Side-chain swaps in a minibinder against a DUF4286 family protein

A site built mostly of beta strands poses a double chemical problem: its exposed backbone needs hydrogen-bond partners, while its mix of greasy and polar side chains needs a surface of matching shape. The target here, a DUF4286 family protein from Odoribacteraceae, presents such a site. The starting minibinder, 93 residues long, pairs a strand with the target's last strand and lays its fourth helix across the sheet.

Target sequence: MRIIYNTSFIIDEDIETAWIGFIRKNYISVLQTNRLCEDIIFTKVSIDQPEGKTYSLQLVFNSEEQQNHFLDEWLPDIEKKIIQIFSNRYLCFSSILTEI

Starting design: SSEGLRIIESMFSEGGYDLEEVRKDFNSLSEEQKKELEELAIKYQKELEKIPKSNVEVEPRPSASFKKKPPFARLRGLLKVLYVNQLAFRARR

In silico complex, binder last:
Amino acid sequence: MRIIYNTSFIIDEDIETAWIGFIRKNYISVLQTNRLCEDIIFTKVSIDQPEGKTYSLQLVFNSEEQQNHFLDEWLPDIEKKIIQIFSNRYLCFSSILTEI
Amino acid sequence: SSEGLRIIESMFSEGGYDLEEVRKDFNSLSEEQKKELEELAIKYQKELEKIPKSNVEVEPRPSASFKKKPPFARLRGLLKVLYVNQLAFRARR
């Protein structure tokens, strides 16, 4: 059963490069080094909208147990670091997608 | 007015946000700000209707940590991220 944790980010334009570098180093690399998920899809979302840059980070898990381990044991610290560095410069929304 | 507000409430409710807090923030806005948000919500809904929904079950996980912005900036930004999140679902193949 495939489960996807999708997070959409809207970030201020002038922090885009720094934010991408931070996400790759402190979110994606942590997932990869610790083998916390099955796949990672990080994409820039092209939309015709005013201000801000939009990104999607999708994490693929094989089970609820694998996903809950990440959400409970790793994600809080990662989010804390993002907030400490980029507070008020981004918004995000997450959702859990289950294939039906 | 009523159409735009209904869309705003629907999007925030589907995103798992507390409608009482959303209404409080919305009611604190100027009439110009309310109109801007309502028009934006209508625009987002029209754009989403052009894209087929995916075959997935969705559990929203709203962030509670972004309460430091003024009400207008908060509602506008959250409305946009809710819209973008829906686009990401529909863009997957």
């Amino acid at each position: 059963m495939r489960i996807i944790y999708n997070t959409s980010f809207i970030i201020d334009e002038d922090i885009e490069t720094a934010w991408i570098g931070f996400i790759r180093k402190n979110y994606i690399s942590v997932l990869q080094t610790n083998r916390l998920c099955e796949d990672i899809i990080f994409t820039k979302v092209s939309i015709d909208q005013p201000e801000g840059k939009t990104y999607s980070l999708q994490l693929v898990f094989n089970s609820e147990e694998q996903q809950n381990h990440f959400l409970d044991e790793w994600l809080p610290d990662i989010e804390k670091k993002i907030i400490q560095i980029f507070s008020n410069r981004y918004l995000c929304f997450s959702s859990i997608l289950t294939e039906i | 007015s009523s159409e735009g507000l209904r869309i705003i409430e629907s999007m925030f409710s589907e995103g798992g946000y507390d409608l009482e807090e959303v209404r409080k923030d919305f009611n604190s806005l100027s009439e110009e700000q309310k109109k801007e948000l309502e028009e934006l919500a209508i625009k987002y809904q029209k754009e989403l209707e052009k894209i087929p929904k995916s075959n997935v079950e969705v559990e929203p996980r709203p962030s509670a940590s972004f309460k430091k912005k003024p009400p207008f900036a908060r509602l506008r930004g959250l409305l946009k991220v809710l819209y973008v999140n829906q686009l990401a679902f529909r863009a997957r193949r």

All structures and outcomes here come from computation, and none has been measured in an experiment. Each step makes a swap in the working design, the best variant so far, and is judged against it.

Step 1. Problem: Binder K43, in the third helix, has no lasting contact with the target. What does K43->Q do? Solution: Predicted binding is about the same, and the swap is not kept. Q43 also finds no steady partner, which probably explains why the charge matters little. Elsewhere, binder K80 loses a hydrogen bond to the backbone of target E51, and binder V81 parts from target C92.

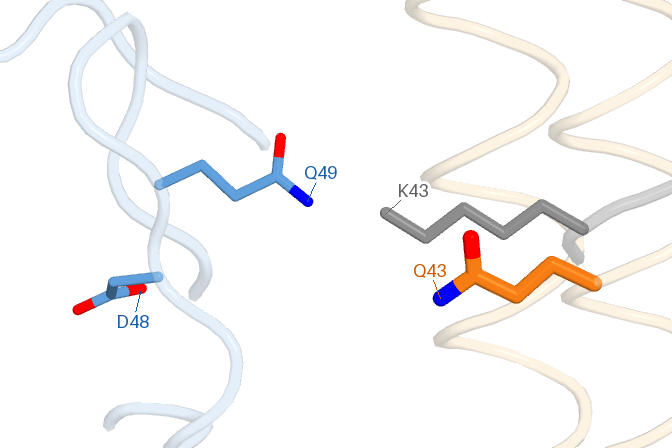
The swap K43->Q, with the old side chain in gray, the new one in orange and target D48 and Q49 in blue. Here and below, any dashes link polar atoms that lie close in one sampled model; some don't hold up in repeat predictions, and the text doesn't count them.

Step 2. Problem: E59, in the binder's strand, shares a backbone hydrogen bond with target I96 and rests against that residue. How does the charge reversal E59->K fare? Solution: It makes little difference to predicted binding, so E59 stays. K59 gives up the packing but retains the hydrogen bond, suggesting that the backbone does the main work here.

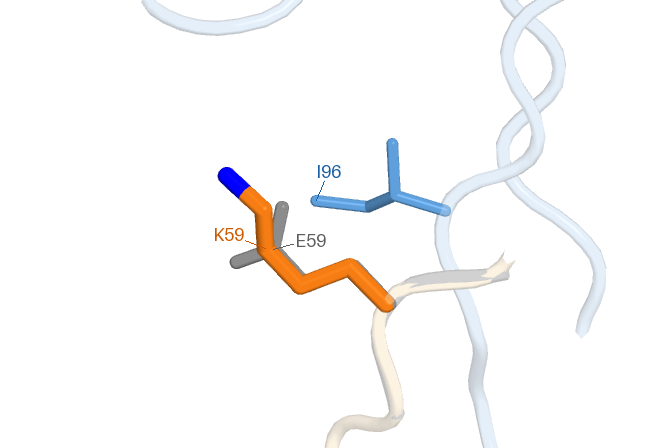
E59->K beside target I96.

Step 3. Problem: Binder V81, in the fourth helix, sits against target S8, I10, C92 and F93. What follows from V81->L? Solution: The swap is predicted to improve binding and enters the working design. L81 keeps those neighbors and adds target F9 and L91, while binder K69 gains target Y90. The longer side chain probably fills this largely hydrophobic patch better, outweighing the hydrogen bonds lost from binder K80 and N85 to target E51 and S8, respectively.

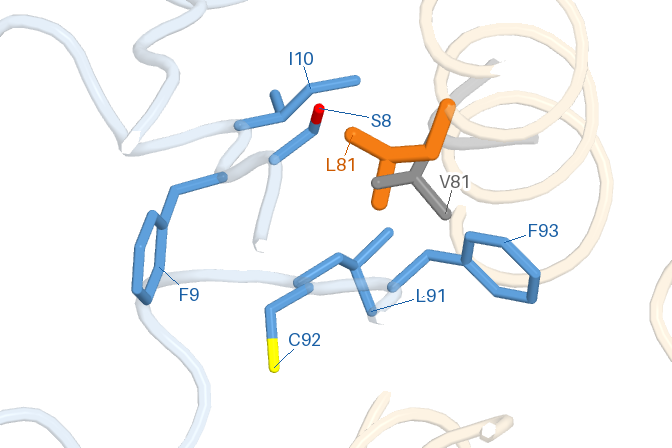
V81->L with target S8, F9, I10, L91, C92 and F93.

Step 4. Problem: E57, in the binder's strand, pairs its backbone with target T98 and touches target I100. Does the greasier side chain of E57->L matter? Solution: Binding is predicted to be essentially unchanged, and E57 remains. L57 makes the same contacts, consistent with a position that contributes mainly through strand pairing.

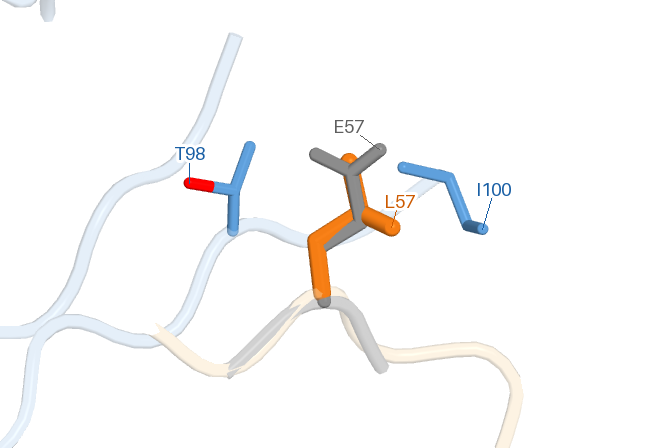
E57->L with target T98 and I100.

Step 5. Problem: Binder L82, in the fourth helix, leans on target F93. What is the effect of shortening it with L82->V? Solution: This is predicted to impair binding, so leucine stays. V82 still touches target F93, while binder K69 loses target Y90 and binder F89 gains target S95. The contacts give no clear cause, though valine may fit the ring less snugly and is generally less suited to helices.

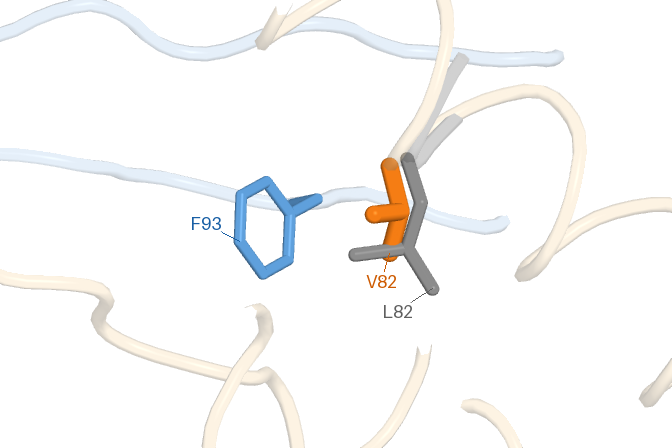
L82->V beside target F93.

Step 6. Problem: Binder P62, in the loop just after the strand, only grazes target F93 and S94. What happens with P62->F? Solution: The swap is predicted to impair binding severely and is dropped. F62 has no stable target contact, and binder K69 loses its hydrogen bond to the backbone of target N88. Proline restricts the backbone, so its likely role is to shape the loop and position the residues that follow.

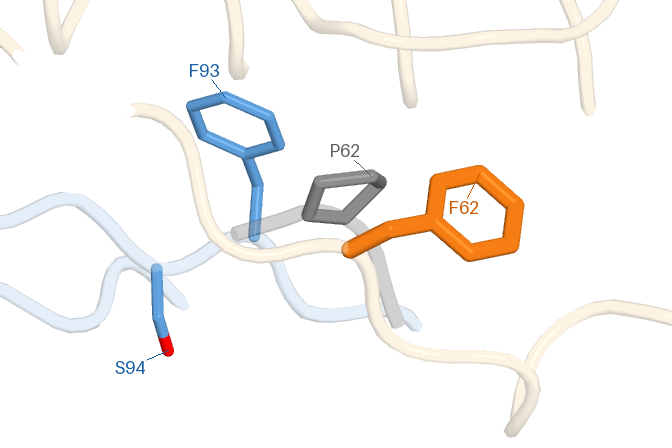
P62->F with target F93 and S94.

Step 7. Problem: Binder K80, in the fourth helix, touches target I10 and Q49 and hydrogen-bonds to the backbone of target D48. How does K80->T compare? Solution: Threonine is predicted to improve binding and is carried forward. T80 keeps only the contact with target I10, but binder R76 now meets target P50, and binder Y83 meets target I47. A shorter, uncharged side chain may let this target loop settle against the helix.

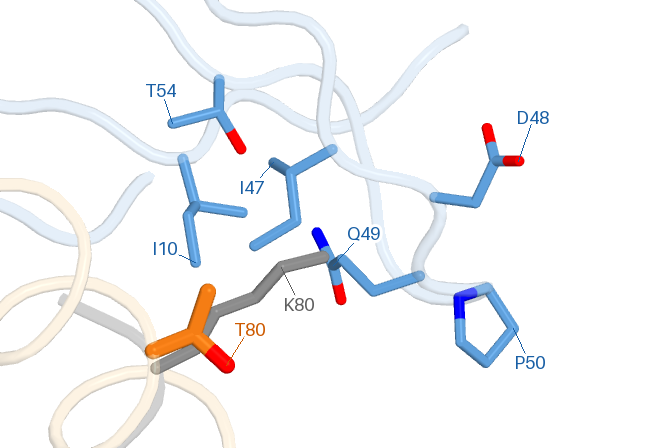
K80->T with target I10, I47, D48, Q49, P50 and T54.

Step 8. Problem: F66, in a binder loop, lightly brushes target L91. What comes of F66->L? Solution: Predicted binding holds about level, and the working design keeps F66. L66 makes fuller contact with target L91, but this apparently adds little, or merely makes up for the missing ring.

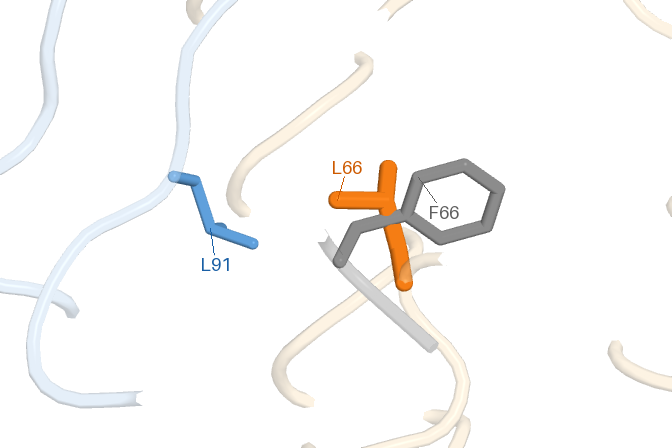
F66->L beside target L91.

Step 9. Problem: Binder L82 still lies against target F93. What does an aromatic ring at this helix position do, in L82->F? Solution: It is predicted to impair binding and is set aside. F82 has no steady hold on the target, and binder N85 trades its hydrogen bond with target S95 for one with target S8. Together with the valine result, this suggests a space suited to leucine's particular size and shape.

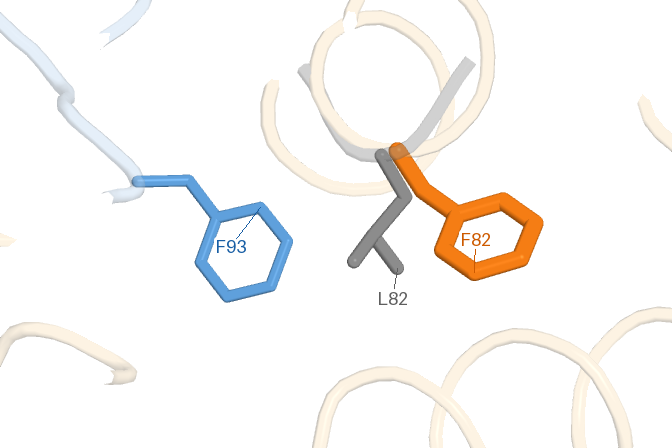
L82->F beside target F93.

Step 10. Problem: V56, in the binder's strand, touches target T98. How does V56->L turn out? Solution: No real change in binding is predicted, so valine remains. L56 lies against target L97 and E99 instead, seemingly an even exchange.

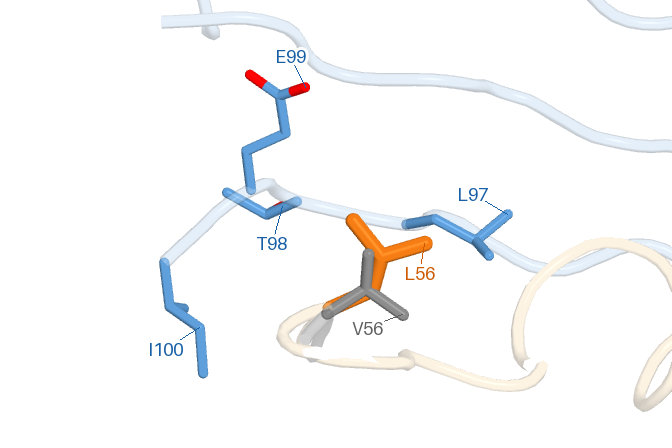
V56->L with target L97, T98, E99 and I100.

Step 11. Problem: R61, in the binder's strand, pairs its backbone with target S94 and lies against target S94 and I96. What does removing its charge with R61->L do? Solution: Predicted binding hardly moves, and the swap is not adopted. L61 preserves these interactions and adds target Y5. Binder V58 loses target L97, while binder R92 is no longer near the like-charged target R2. These shifts may cancel, with the strand pairing intact throughout.

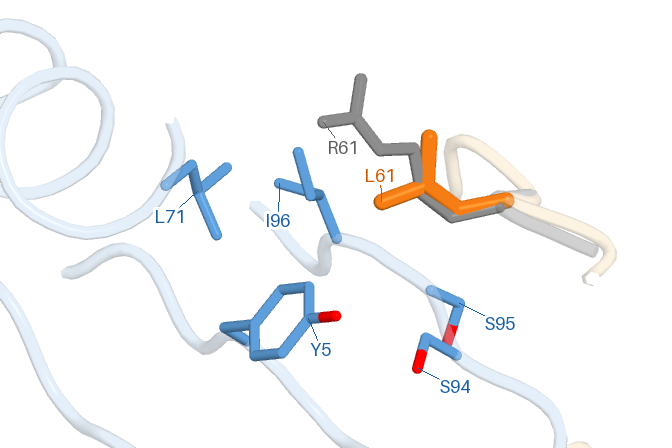
R61->L with target Y5, L71, S94, S95 and I96.

Step 12. Problem: From the fourth helix, binder L81 contacts target S8, F9, I10, L91, C92 and F93. What results from enlarging it with L81->F? Solution: Phenylalanine is predicted to impair binding greatly, so L81 stays. F81 keeps target S8 and F93 but leaves the rest for S94 and S95. Binder Y17 and P60 lose target F93 as binder F66 and L78 move onto it. The ring is probably too bulky for the spot that leucine fills, and so disturbs the surrounding interface.

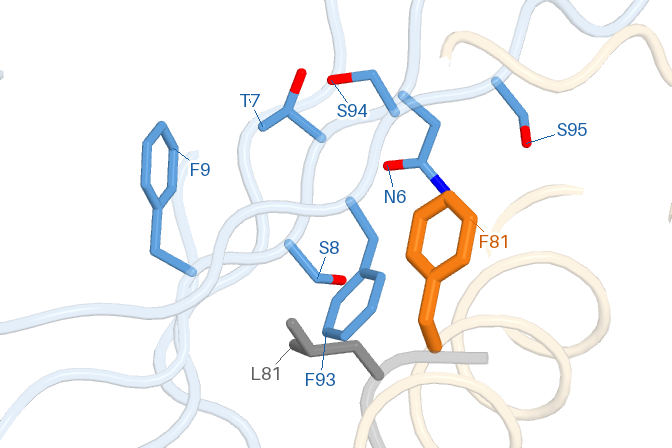
L81->F with target N6, T7, S8, F9, F93, S94 and S95.

Step 13. Problem: Binder N85, in the fourth helix, hydrogen-bonds to target N6 and S95 and touches target F93. What is expected of N85->H? Solution: The two variants are about equal in predicted binding, and N85 is retained. H85 loses the bond to target N6, keeps the one to S95 and rests against F93 and S95. Binder V56 also gains target L97, so added packing may offset the lost bond.

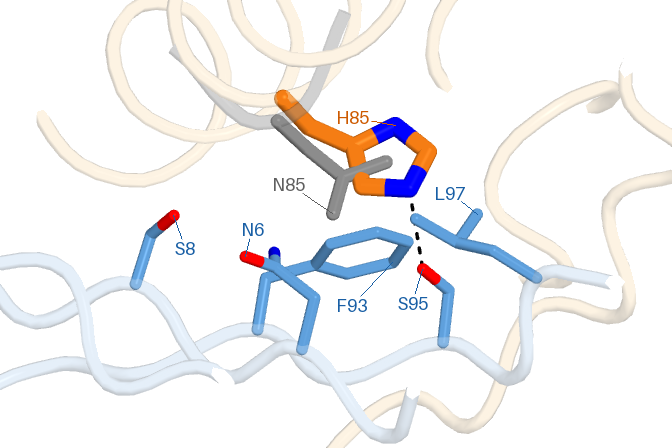
N85->H with target N6, S8, F93, S95 and L97.

Step 14. Problem: Binder V56 still contacts target T98. How does a polar residue fare at this strand position, in V56->N? Solution: The predicted effect on binding is negligible, and the working design stands. N56 touches target L97, T98 and E99 and hydrogen-bonds to the backbone of target I100. However, binder N55 loses its own backbone bond to that residue, and binder V58 loses target L97. As with leucine here, contacts seem to be redistributed without net gain.

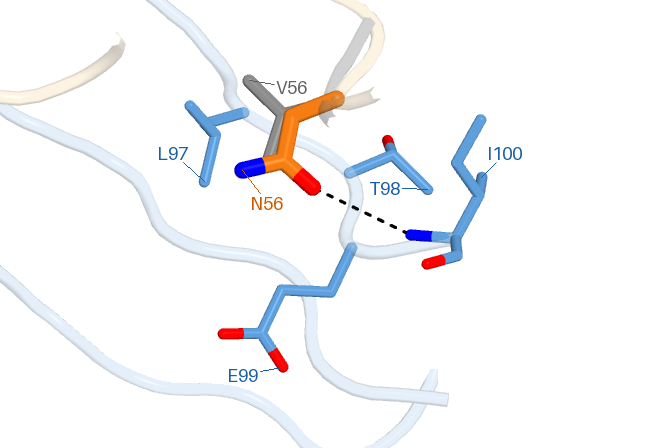
V56->N with target L97, T98, E99 and I100.

Step 15. Problem: Binder L81 bridges the target segments S8 to I10 and L91 to F93. What does L81->P do at this helix position? Solution: The swap is predicted to impair binding sharply and is discarded. P81 touches only target S8 and I10, with a hydrogen bond from its backbone to the former, and binder T80 loses target I10. Proline probably covers too little of the patch and, lacking an amide hydrogen, may also distort the helix.

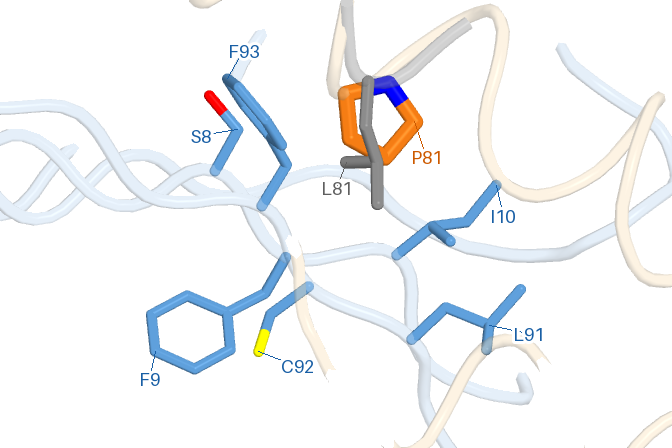
L81->P with target S8, F9, I10, L91, C92 and F93.

Step 16. Problem: Binder F89, late in the fourth helix, rests on target L97. What happens when F89->A removes the ring? Solution: The change is predicted to improve binding and joins the working design. A89 only skims target L97, but binder V56 now reaches that residue and binder R61 gains target S95, although binder V84 loses target T54. Removing bulk may allow the binder's strand to sit closer to the target.

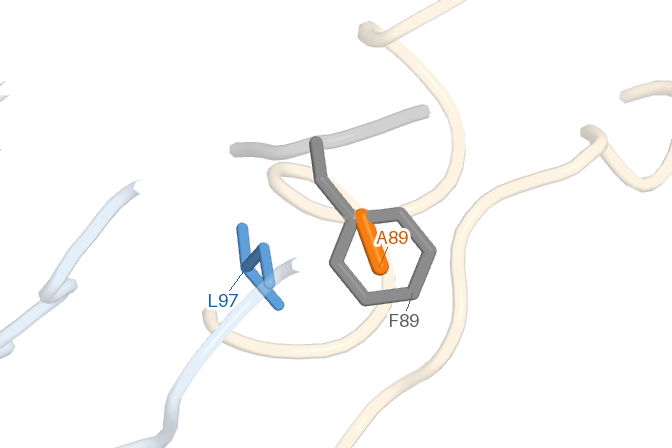
F89->A beside target L97.

The best design overall carries V81->L + K80->T + F89->A. It is predicted to bind far better than the start, and its interface is modelled with confidence.

Final design: SSEGLRIIESMFSEGGYDLEEVRKDFNSLSEEQKKELEELAIKYQKELEKIPKSNVEVEPRPSASFKKKPPFARLRGLLTLLYVNQLAARARR

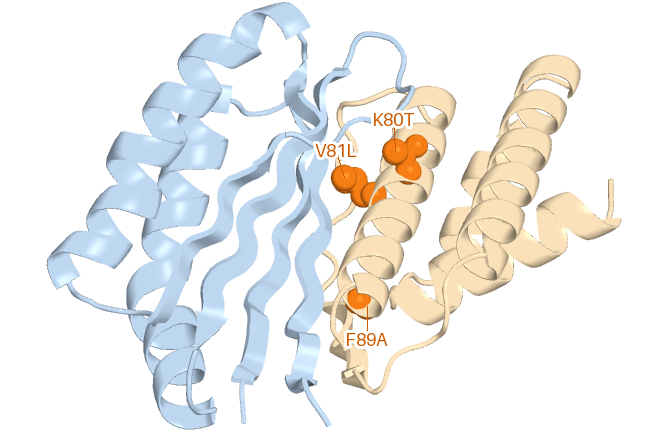
The whole final complex, with the target in pale blue, the binder in pale orange and the side chains that differ from the start as orange spheres.

The predictions favor a binder that combines strand pairing with closely fitted hydrophobic packing. Binder N55, E57, E59 and R61 pair through their backbones with target I100, T98, I96 and S94, and the side-chain swaps tried along the strand make little difference. The helix is more selective. Leucine is the best residue tried at binder position 81, where it spans two target strands, and at 82, against target F93. Binder position 85 accepts asparagine or histidine, both able to hydrogen-bond to target S95.

Around this core the predictions favor smaller side chains, threonine at binder position 80 and alanine at 89, along with proline at 62 in the loop. The choices to avoid in the binder are phenylalanine at 62, 81 or 82, the shorter valine at 81 or 82, and proline within the helix at 81.